Interviewer: A tryptophan stands out at this site, on a loop just ahead of a pair of cysteines. It belongs to our target, a TlpA family protein disulfide reductase from Myxococcales, with this sequence: MLRRRSLLHLATLLVLACGPSGGSTGPADGAGDAGGLDISLPNVDGELVTPTAESDQDVFVLAFWATWCQPCQQELTKMSGMYATRKERGLQIFAVSIDGPDTAAQVPTWVEREGYPFPVLLDRETQVLTRYNPRGDIPYYVVLDARGRVLKDHQGYMSGDMEELEAYLDSVLPSGS

The starting design is a 68-residue minibinder: MDELRREMEEYFRQLLEQGGDKTLTEMRAYMQQLYVDHGGSSEEDRRRFYEILDRLAERYEEFKRRRQ

Folding the sequences together gives this model.
């Protein structure tokens, strides 16, 4: 009659040492600090989101828009197609609204109606946008790697722009097969 | 391009007549849509568009400062 089972399940110490690898520069800005993915913005439900906590992806796009920006909405429609076919290859997109107090309440309804397949964040004071684009103009997008380094940015929405972005994403994303 | 310039300037005139109720960013986004609607795609057209837009943006900022 052998009933000798010691359950030795010591809870693994879960110290996630995914801290910054080696000396971080000062807070706000530093050489080599892209600043992109160290943001915290509310989503449409008011929950704070940090892009890297929401997704473990290789390439991130921040697309800045507003409910009153028609060319931005055309851009997001094209990006929805890109995301649908590249999400499994390590692409994440965040649509970052700059709608201010007068229009921010429209954002949730707009997102529900349009059915954007990526998360939507609110940058109501345009603090994140002006970090990358001091003019504060939209449409604007920035492409970052998982460490928050800027790989590419672009201002405006013109013929050929989304094809150029699509080709660029294909060049930096892992091959799907 | 002369047609796009005229539309941009007409929109700008109307914006001022309405008291400048749009933000600078809203104005720029609308003018970007005018550019999209005209189908401009050459580097020359893009450069000309932004030259016009930047001049109108400076005038709009001046207009708003005087009214503040």
């Amino acid at each position: 009659m052998l009933r000798r089972r010691s359950l030795l399940h010591l809870a693994t110490l879960l110290v996630l040492a995914c801290g910054p690898s080696g000396g971080s520069t000062g807070p706000a800005d530093g050489a080599g600090d892209a600043g992109g993915l160290d943001i915290s913005l509310p989503n449409v439900d008011g929950e704070l989101v940090t892009p890297t906590a929401e997704s473990d992806q290789d390439v991130f796009v921040l697309a800045f828009w507003a409910t009153w920006c028609q060319p931005c909405q055309q851009e997001l429609t094209k990006m929805s197609g890109m995301y649908a076919t590249r999400k499994e290859r390590g692409l994440q997109i965040f649509a970052v609204s700059i709608d201010g107090p007068d229009t921010a309440a429209q954002v949730p309804t707009w997102v529900e109606r349009e059915g954007y397949p990526f998360p939507v964040l609110l940058d109501r004071e345009t603090q994140v946008l002006t970090r990358y684009n001091p003019r504060g103009d939209i449409p604007y997008y920035v492409v970052l790697d998982a460490r928050g380094r800027v790989l590419k940015d672009h201002q405006g929405y013109m013929s050929g722009d989304m094809e150029e972005l699509e080709a660029y994403l294909d060049s930096v994303l892992p091959s799907g097969s | 391009m002369d047609e796009l310039r005229r539309e941009m300037e007409e929109y700008f005139r109307q914006l001022l007549e309405q008291g400048g109720d749009k933000t600078l960013t809203e104005m720029r986004a609308y003018m970007q849509q005018l550019y999209v609607d005209h189908g401009g795609s050459s580097e020359e057209d893009r450069r000309r568009f932004y030259e016009i837009l930047d001049r109108l943006a400076e005038r709009y900022e001046e207009f708003k400062r005087r009214r503040q």

How do the two meet?

Designer: The binder's second helix runs across target W68, P71 and Y157, while its third reaches R135 and M158. All the structures and binding effects we discuss come from computation, not from laboratory measurement. Each mutant is compared with the reference, meaning the best design so far.

Interviewer: Binder V36, in the second helix, rests against target Y157. Does the V36T mutant bind more tightly than the starting design?

Designer: No, predicted binding is far weaker, and the binder has no reliable placement. Threonine is about the size of valine but trades a methyl for a hydroxyl, so the likely problem is polarity against the aromatic ring.

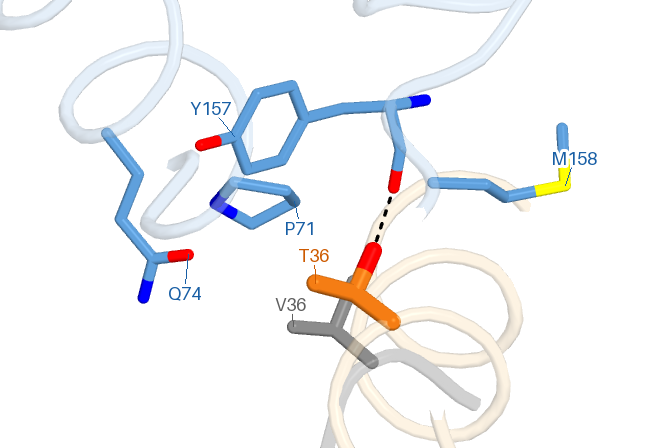
V36T near target P71, Y157 and M158, with the old side chain gray, the new one orange and target residues blue. Only one of the repeated predictions is pictured each time, with dashes for its possible hydrogen bonds; some don't hold up in repeat predictions, and the text doesn't count them.

Interviewer: On the same helix, binder Q32 touches target P71 and hydrogen-bonds to the backbone of Y157. What happens with Q32R?

Designer: Binding probably deteriorates sharply, and again no convincing complex emerges. Arginine is longer and charged, which may be hard to accommodate between the proline and that backbone.

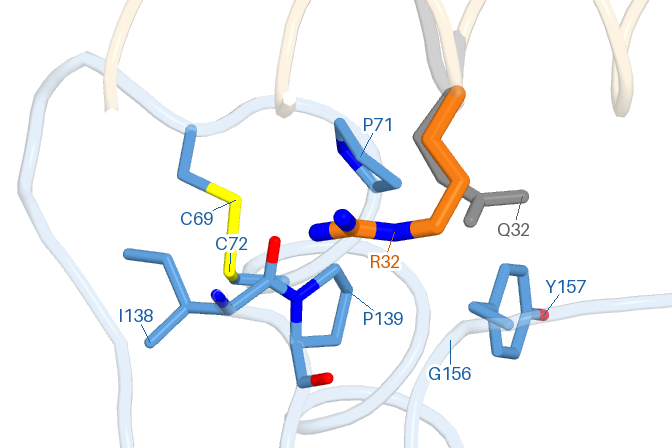
Q32R laid onto the reference pose, near target P71, P139 and Y157.

Interviewer: Binder A29 sits against target W68 and C69. What does changing it along with Q32, in A29L/Q32F, do to affinity?

Designer: It greatly reduces predicted affinity and leaves the pose uncertain. Both swaps add bulk on one face of the helix, so crowding is plausible, but I can't assign it to either.

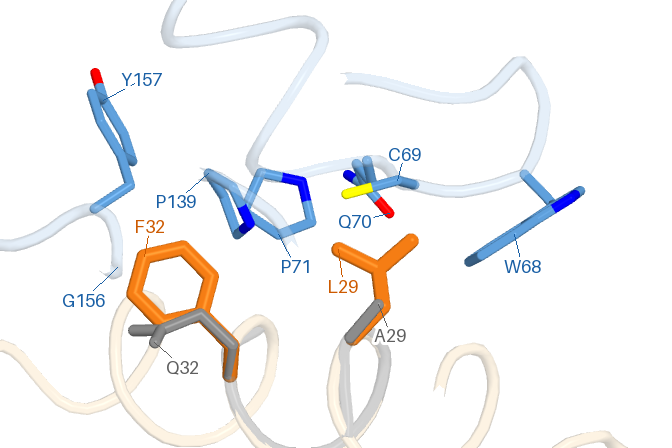
A29L/Q32F laid onto the reference pose, near target W68, C69, P71 and Y157.

Interviewer: In the third helix, binder D54 forms a salt bridge with target R135. Is D54G a tighter binder?

Designer: No, it is predicted to be weaker, with no dependable pose. Glycine removes the charge and also tends to loosen helices. Either could contribute.

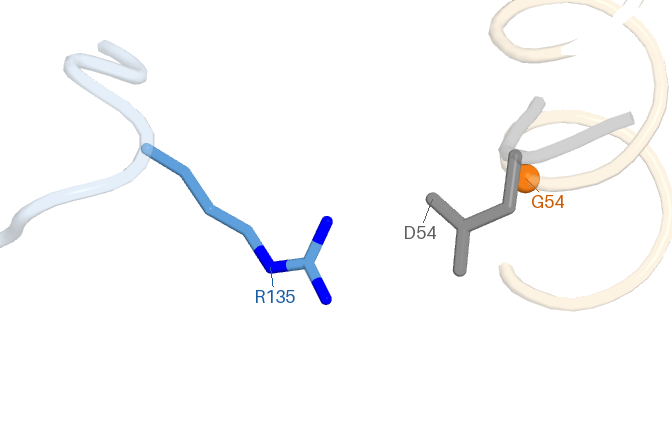
D54G beside target R135.

Interviewer: Back in the second helix, binder Y35 leans on target M158. How does binding respond to Y35F?

Designer: It probably improves a great deal, and this mutant becomes the reference. F35 keeps the M158 contact, and binder Q32 gains one with target G156. The ring seems to be the useful part, while the hydroxyl may have been costly to bury beside a methionine.

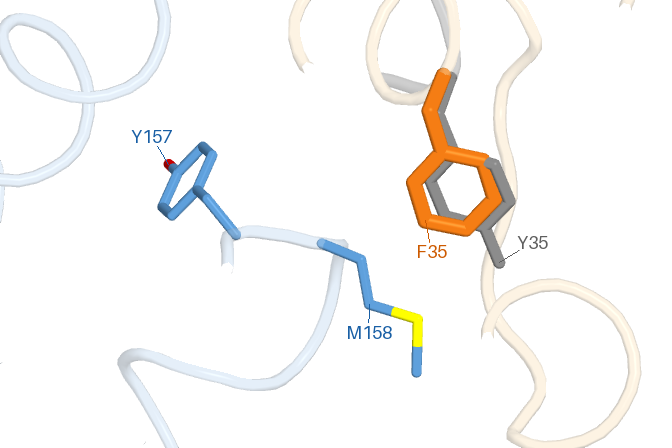
Y35F with target Y157 and M158.

Interviewer: So Q32 now touches target P71 and G156, and still bonds to the Y157 backbone. What does Q32E do to affinity?

Designer: It lowers it severely in the prediction, and the binder's position becomes doubtful. Glutamate has nearly the same shape but cannot donate a hydrogen bond. Since arginine also fares badly, I suspect this spot dislikes charge of either sign.

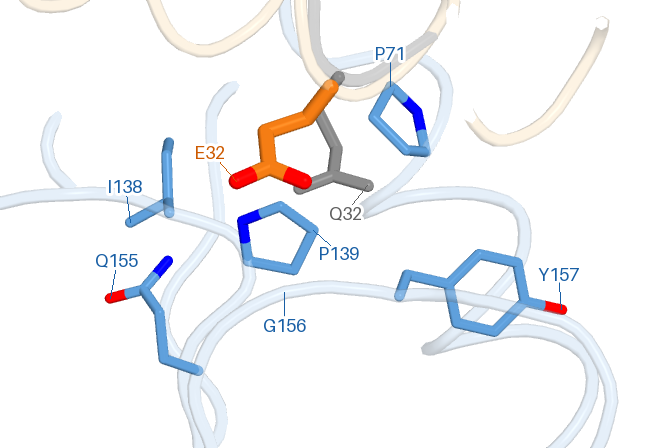
Q32E laid onto the reference pose, near target P71, G156 and Y157.

Interviewer: Binder T25, in the second helix, contacts target W68, and G40, in a loop, only grazes M158 and S159. Does T25L/G40F bind more tightly?

Designer: Yes, it is predicted to, and both swaps carry forward. L25 lies against W68, while F40 still hardly reaches the target. Binder Q32 loses G156, and binder E43 comes near the like-charged target D161. Leucine suits both a helix and an indole ring, but the swaps arrive together, so neither can take the credit.

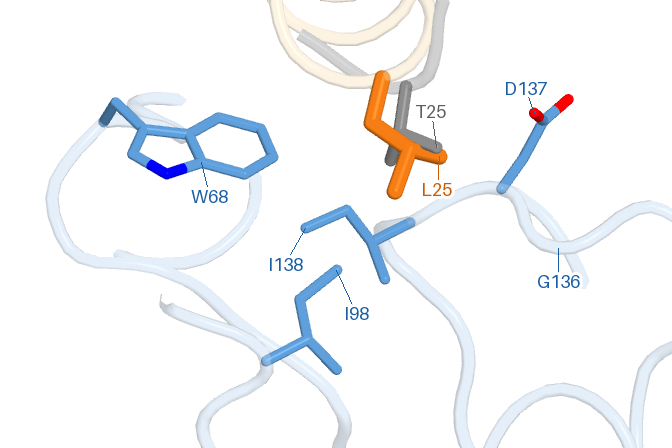
T25L, from the T25L/G40F mutant, with target W68, I98 and D137.

Interviewer: Next door, binder E26 also lies against W68. What becomes of binding with E26Q?

Designer: It probably deteriorates. Q26 still touches W68, but the pose shifts. Binder M1 meets target S6, and binder R5 and M8 meet L10. Meanwhile Q32 loses a contact with target P139, binder R46 loses a hydrogen bond to the Q155 backbone, and E43 leaves D161. The local contact doesn't explain why the charge should matter.

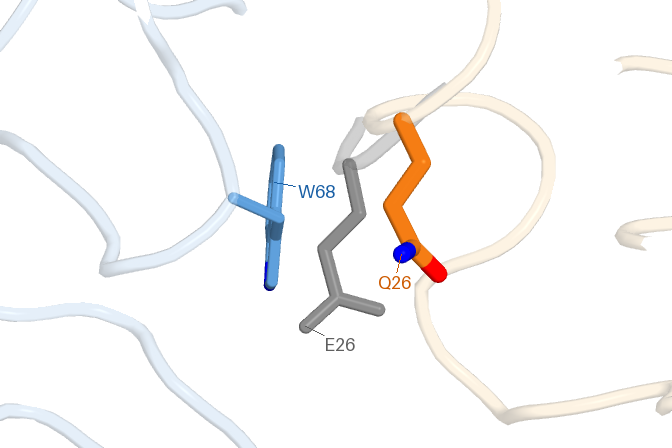
E26Q beside target W68, with the old binder laid onto the new pose.

Interviewer: In the reference, R46 in the third helix makes that bond to Q155 and also touches target M158. What does R46Y do to affinity?

Designer: It cuts the computed affinity heavily. Tyrosine keeps both interactions, though binder Y50 loses contact with target R135. Perhaps arginine's flexibility or charge matters, but the contacts hardly account for so large a drop.

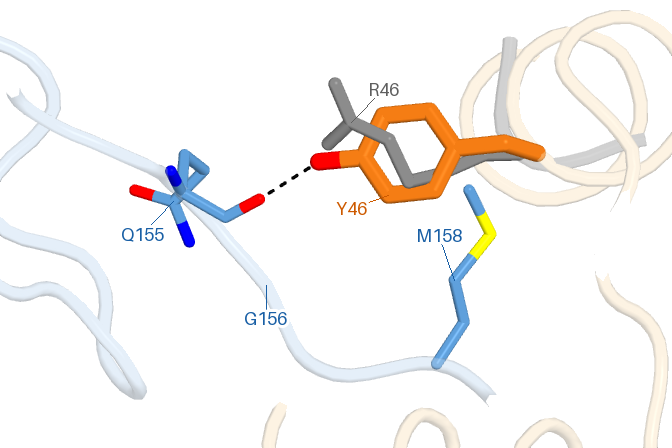
R46Y with target Q155, G156 and M158.

Interviewer: Return to binder L25, on target W68. Does L25P bind more tightly than the reference?

Designer: No, predicted binding is essentially unchanged, so leucine stays. Proline still touches W68. Its nonpolar ring may serve as well there, and proline is often tolerated near the start of a helix.

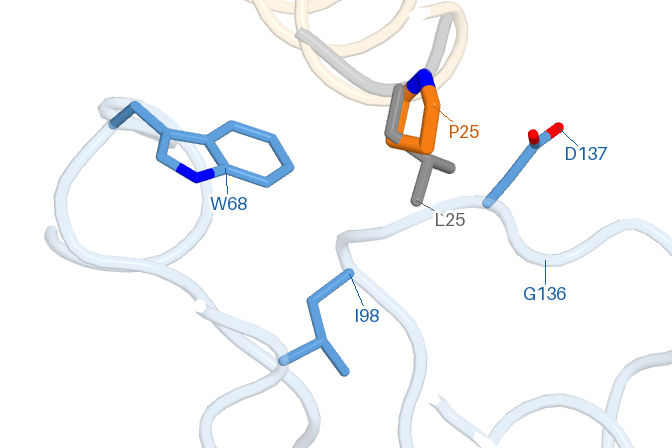
L25P with target W68, I98 and D137.

Interviewer: Binder Q32 currently touches target P71 and P139 and bonds to the Y157 backbone. What happens with Q32M?

Designer: Binding probably improves, making this the new reference. M32 contacts P71 and G156 without the hydrogen bond, and binder S41 picks up target S159. So that bond is dispensable. Like glutamine, methionine is neutral, unbranched and flexible, which may explain why these two fit where the charged residues do not.

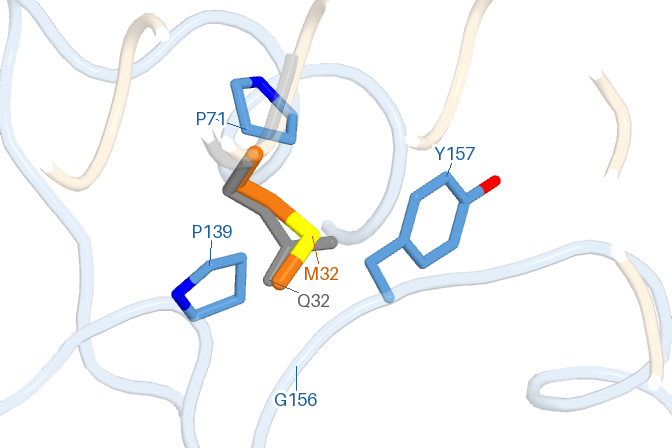
Q32M with target P71, P139, G156 and Y157.

Interviewer: Binder R28, in the second helix, presses against target D137 and forms a salt bridge with it, despite the positive R135 nearby. V36 still rests on Y157. How does R28Y/V36W affect affinity?

Designer: Predicted affinity falls steeply, and no trustworthy pose remains. Tyrosine cannot make the salt bridge, and tryptophan may be too large for valine's place. This mutant can't separate those explanations.

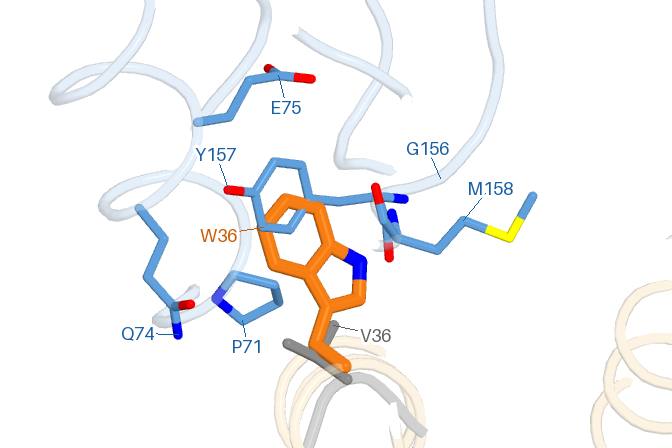
V36W, from R28Y/V36W, laid onto the reference pose near target P71, Q74 and Y157.

Interviewer: R28N/E43R changes that same arginine, along with the third-helix glutamate near target D161. Does it bind more tightly?

Designer: No, the modelled binding is much weaker. N28 makes a hydrogen bond to D137 in place of the salt bridge. R43 removes the like-charge pairing but only brushes M158. Both mutants lacking R28 do badly, which suggests the bridge matters, although each carries a second swap.

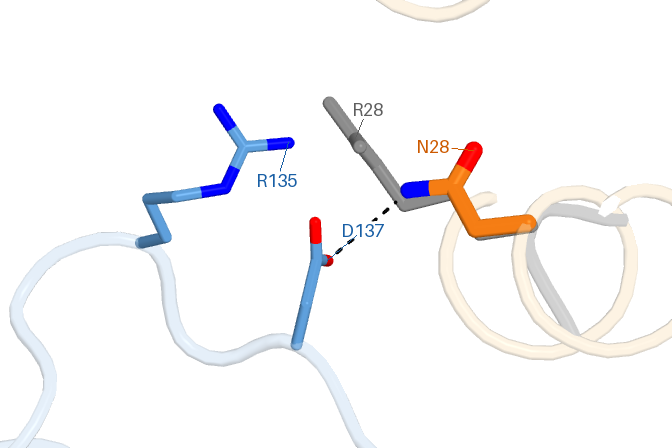
R28N, from R28N/E43R, with target R135 and D137.

Interviewer: Binder Q33, in the second helix, lies against target Q70 and P71 and hydrogen-bonds to Q74. What follows from Q33H?

Designer: Binding probably weakens. Histidine keeps both packing contacts, but its hydrogen bond goes to Q70, and binder S41 loses S159. The shorter, stiffer side chain may be unable to reach Q74, with Q70 a poorer substitute.

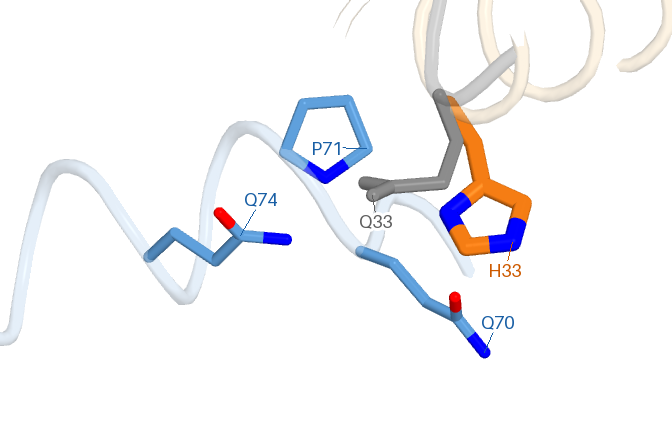
Q33H with target Q70, P71 and Q74.

Interviewer: Binder F35 sits on target M158. What does F35T do to affinity?

Designer: It reduces it greatly, by prediction. T35 still touches M158, binder F49 joins it there, and M32 reaches target Y157. But R46 loses its Q155 bond, Y50 loses R135, and E43 moves away from D161. Taken with the tyrosine result, this suggests that the position wants a large, wholly nonpolar side chain, which may also help seat the third helix.

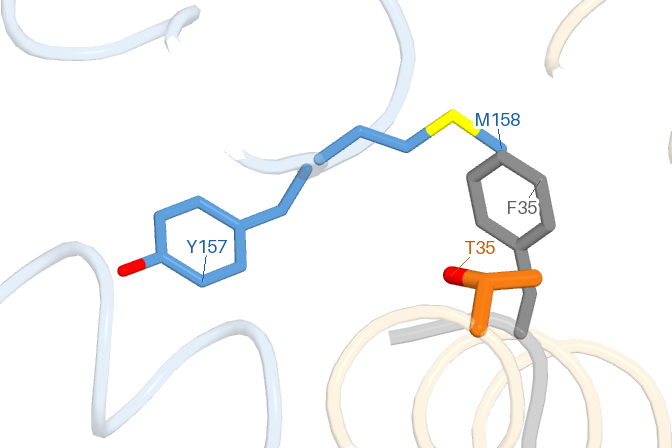
F35T with target Y157 and M158.

Interviewer: Binder A29 still meets target W68 and C69, and D54 still pairs with R135. Is A29L/D54V a tighter binder?

Designer: No, it is expected to bind far more weakly, and its placement is unresolved. Valine removes the salt bridge, and leucine may crowd the tryptophan loop. Both mutants containing A29L fall a long way, but that swap never appears alone.

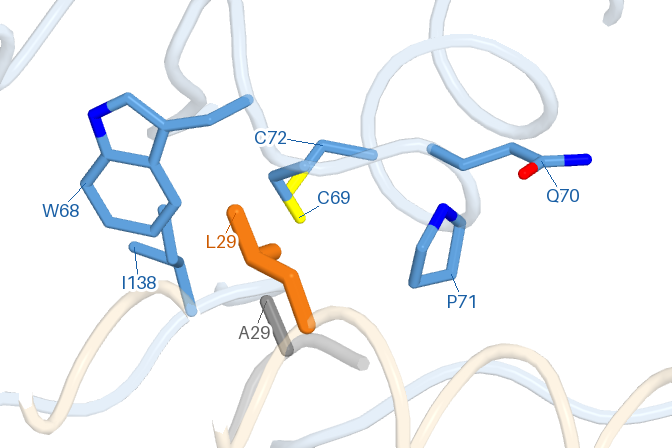
A29L, from A29L/D54V, laid onto the reference pose near target W68, C69 and P71.

Interviewer: Which design comes out best overall?

Designer: The one carrying T25L/Q32M/Y35F/G40F. It is predicted to bind far better than the start, with a confidently modelled interface. Its sequence is: MDELRREMEEYFRQLLEQGGDKTLLEMRAYMMQLFVDHGFSSEEDRRRFYEILDRLAERYEEFKRRRQ

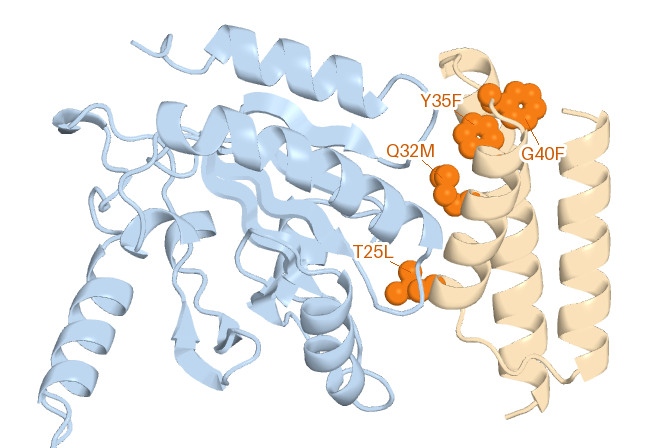
The final complex, with the target pale blue, the binder pale orange and side chains that differ from the start as orange spheres.

Interviewer: What does this target want from a binder?

Designer: The predictions favor a nonpolar core along the second helix: phenylalanine at binder position 35 against target M158, valine at 36 against Y157, and a neutral, flexible methionine at 32 against P71 and G156. Beside W68, leucine and proline do about equally well at 25, glutamate beats glutamine at 26, and position 29 is probably best kept small.

Around that core, they favor keeping binder Q33 for target Q74, R46 for Q155 and M158, and D54 for R135. R28 for D137 looks valuable too, though that evidence comes only from paired swaps.

They count against charge at 32, hydroxyl-bearing residues at 35 and 36, an aromatic ring in place of R46, and probably extra bulk at 29 or 36.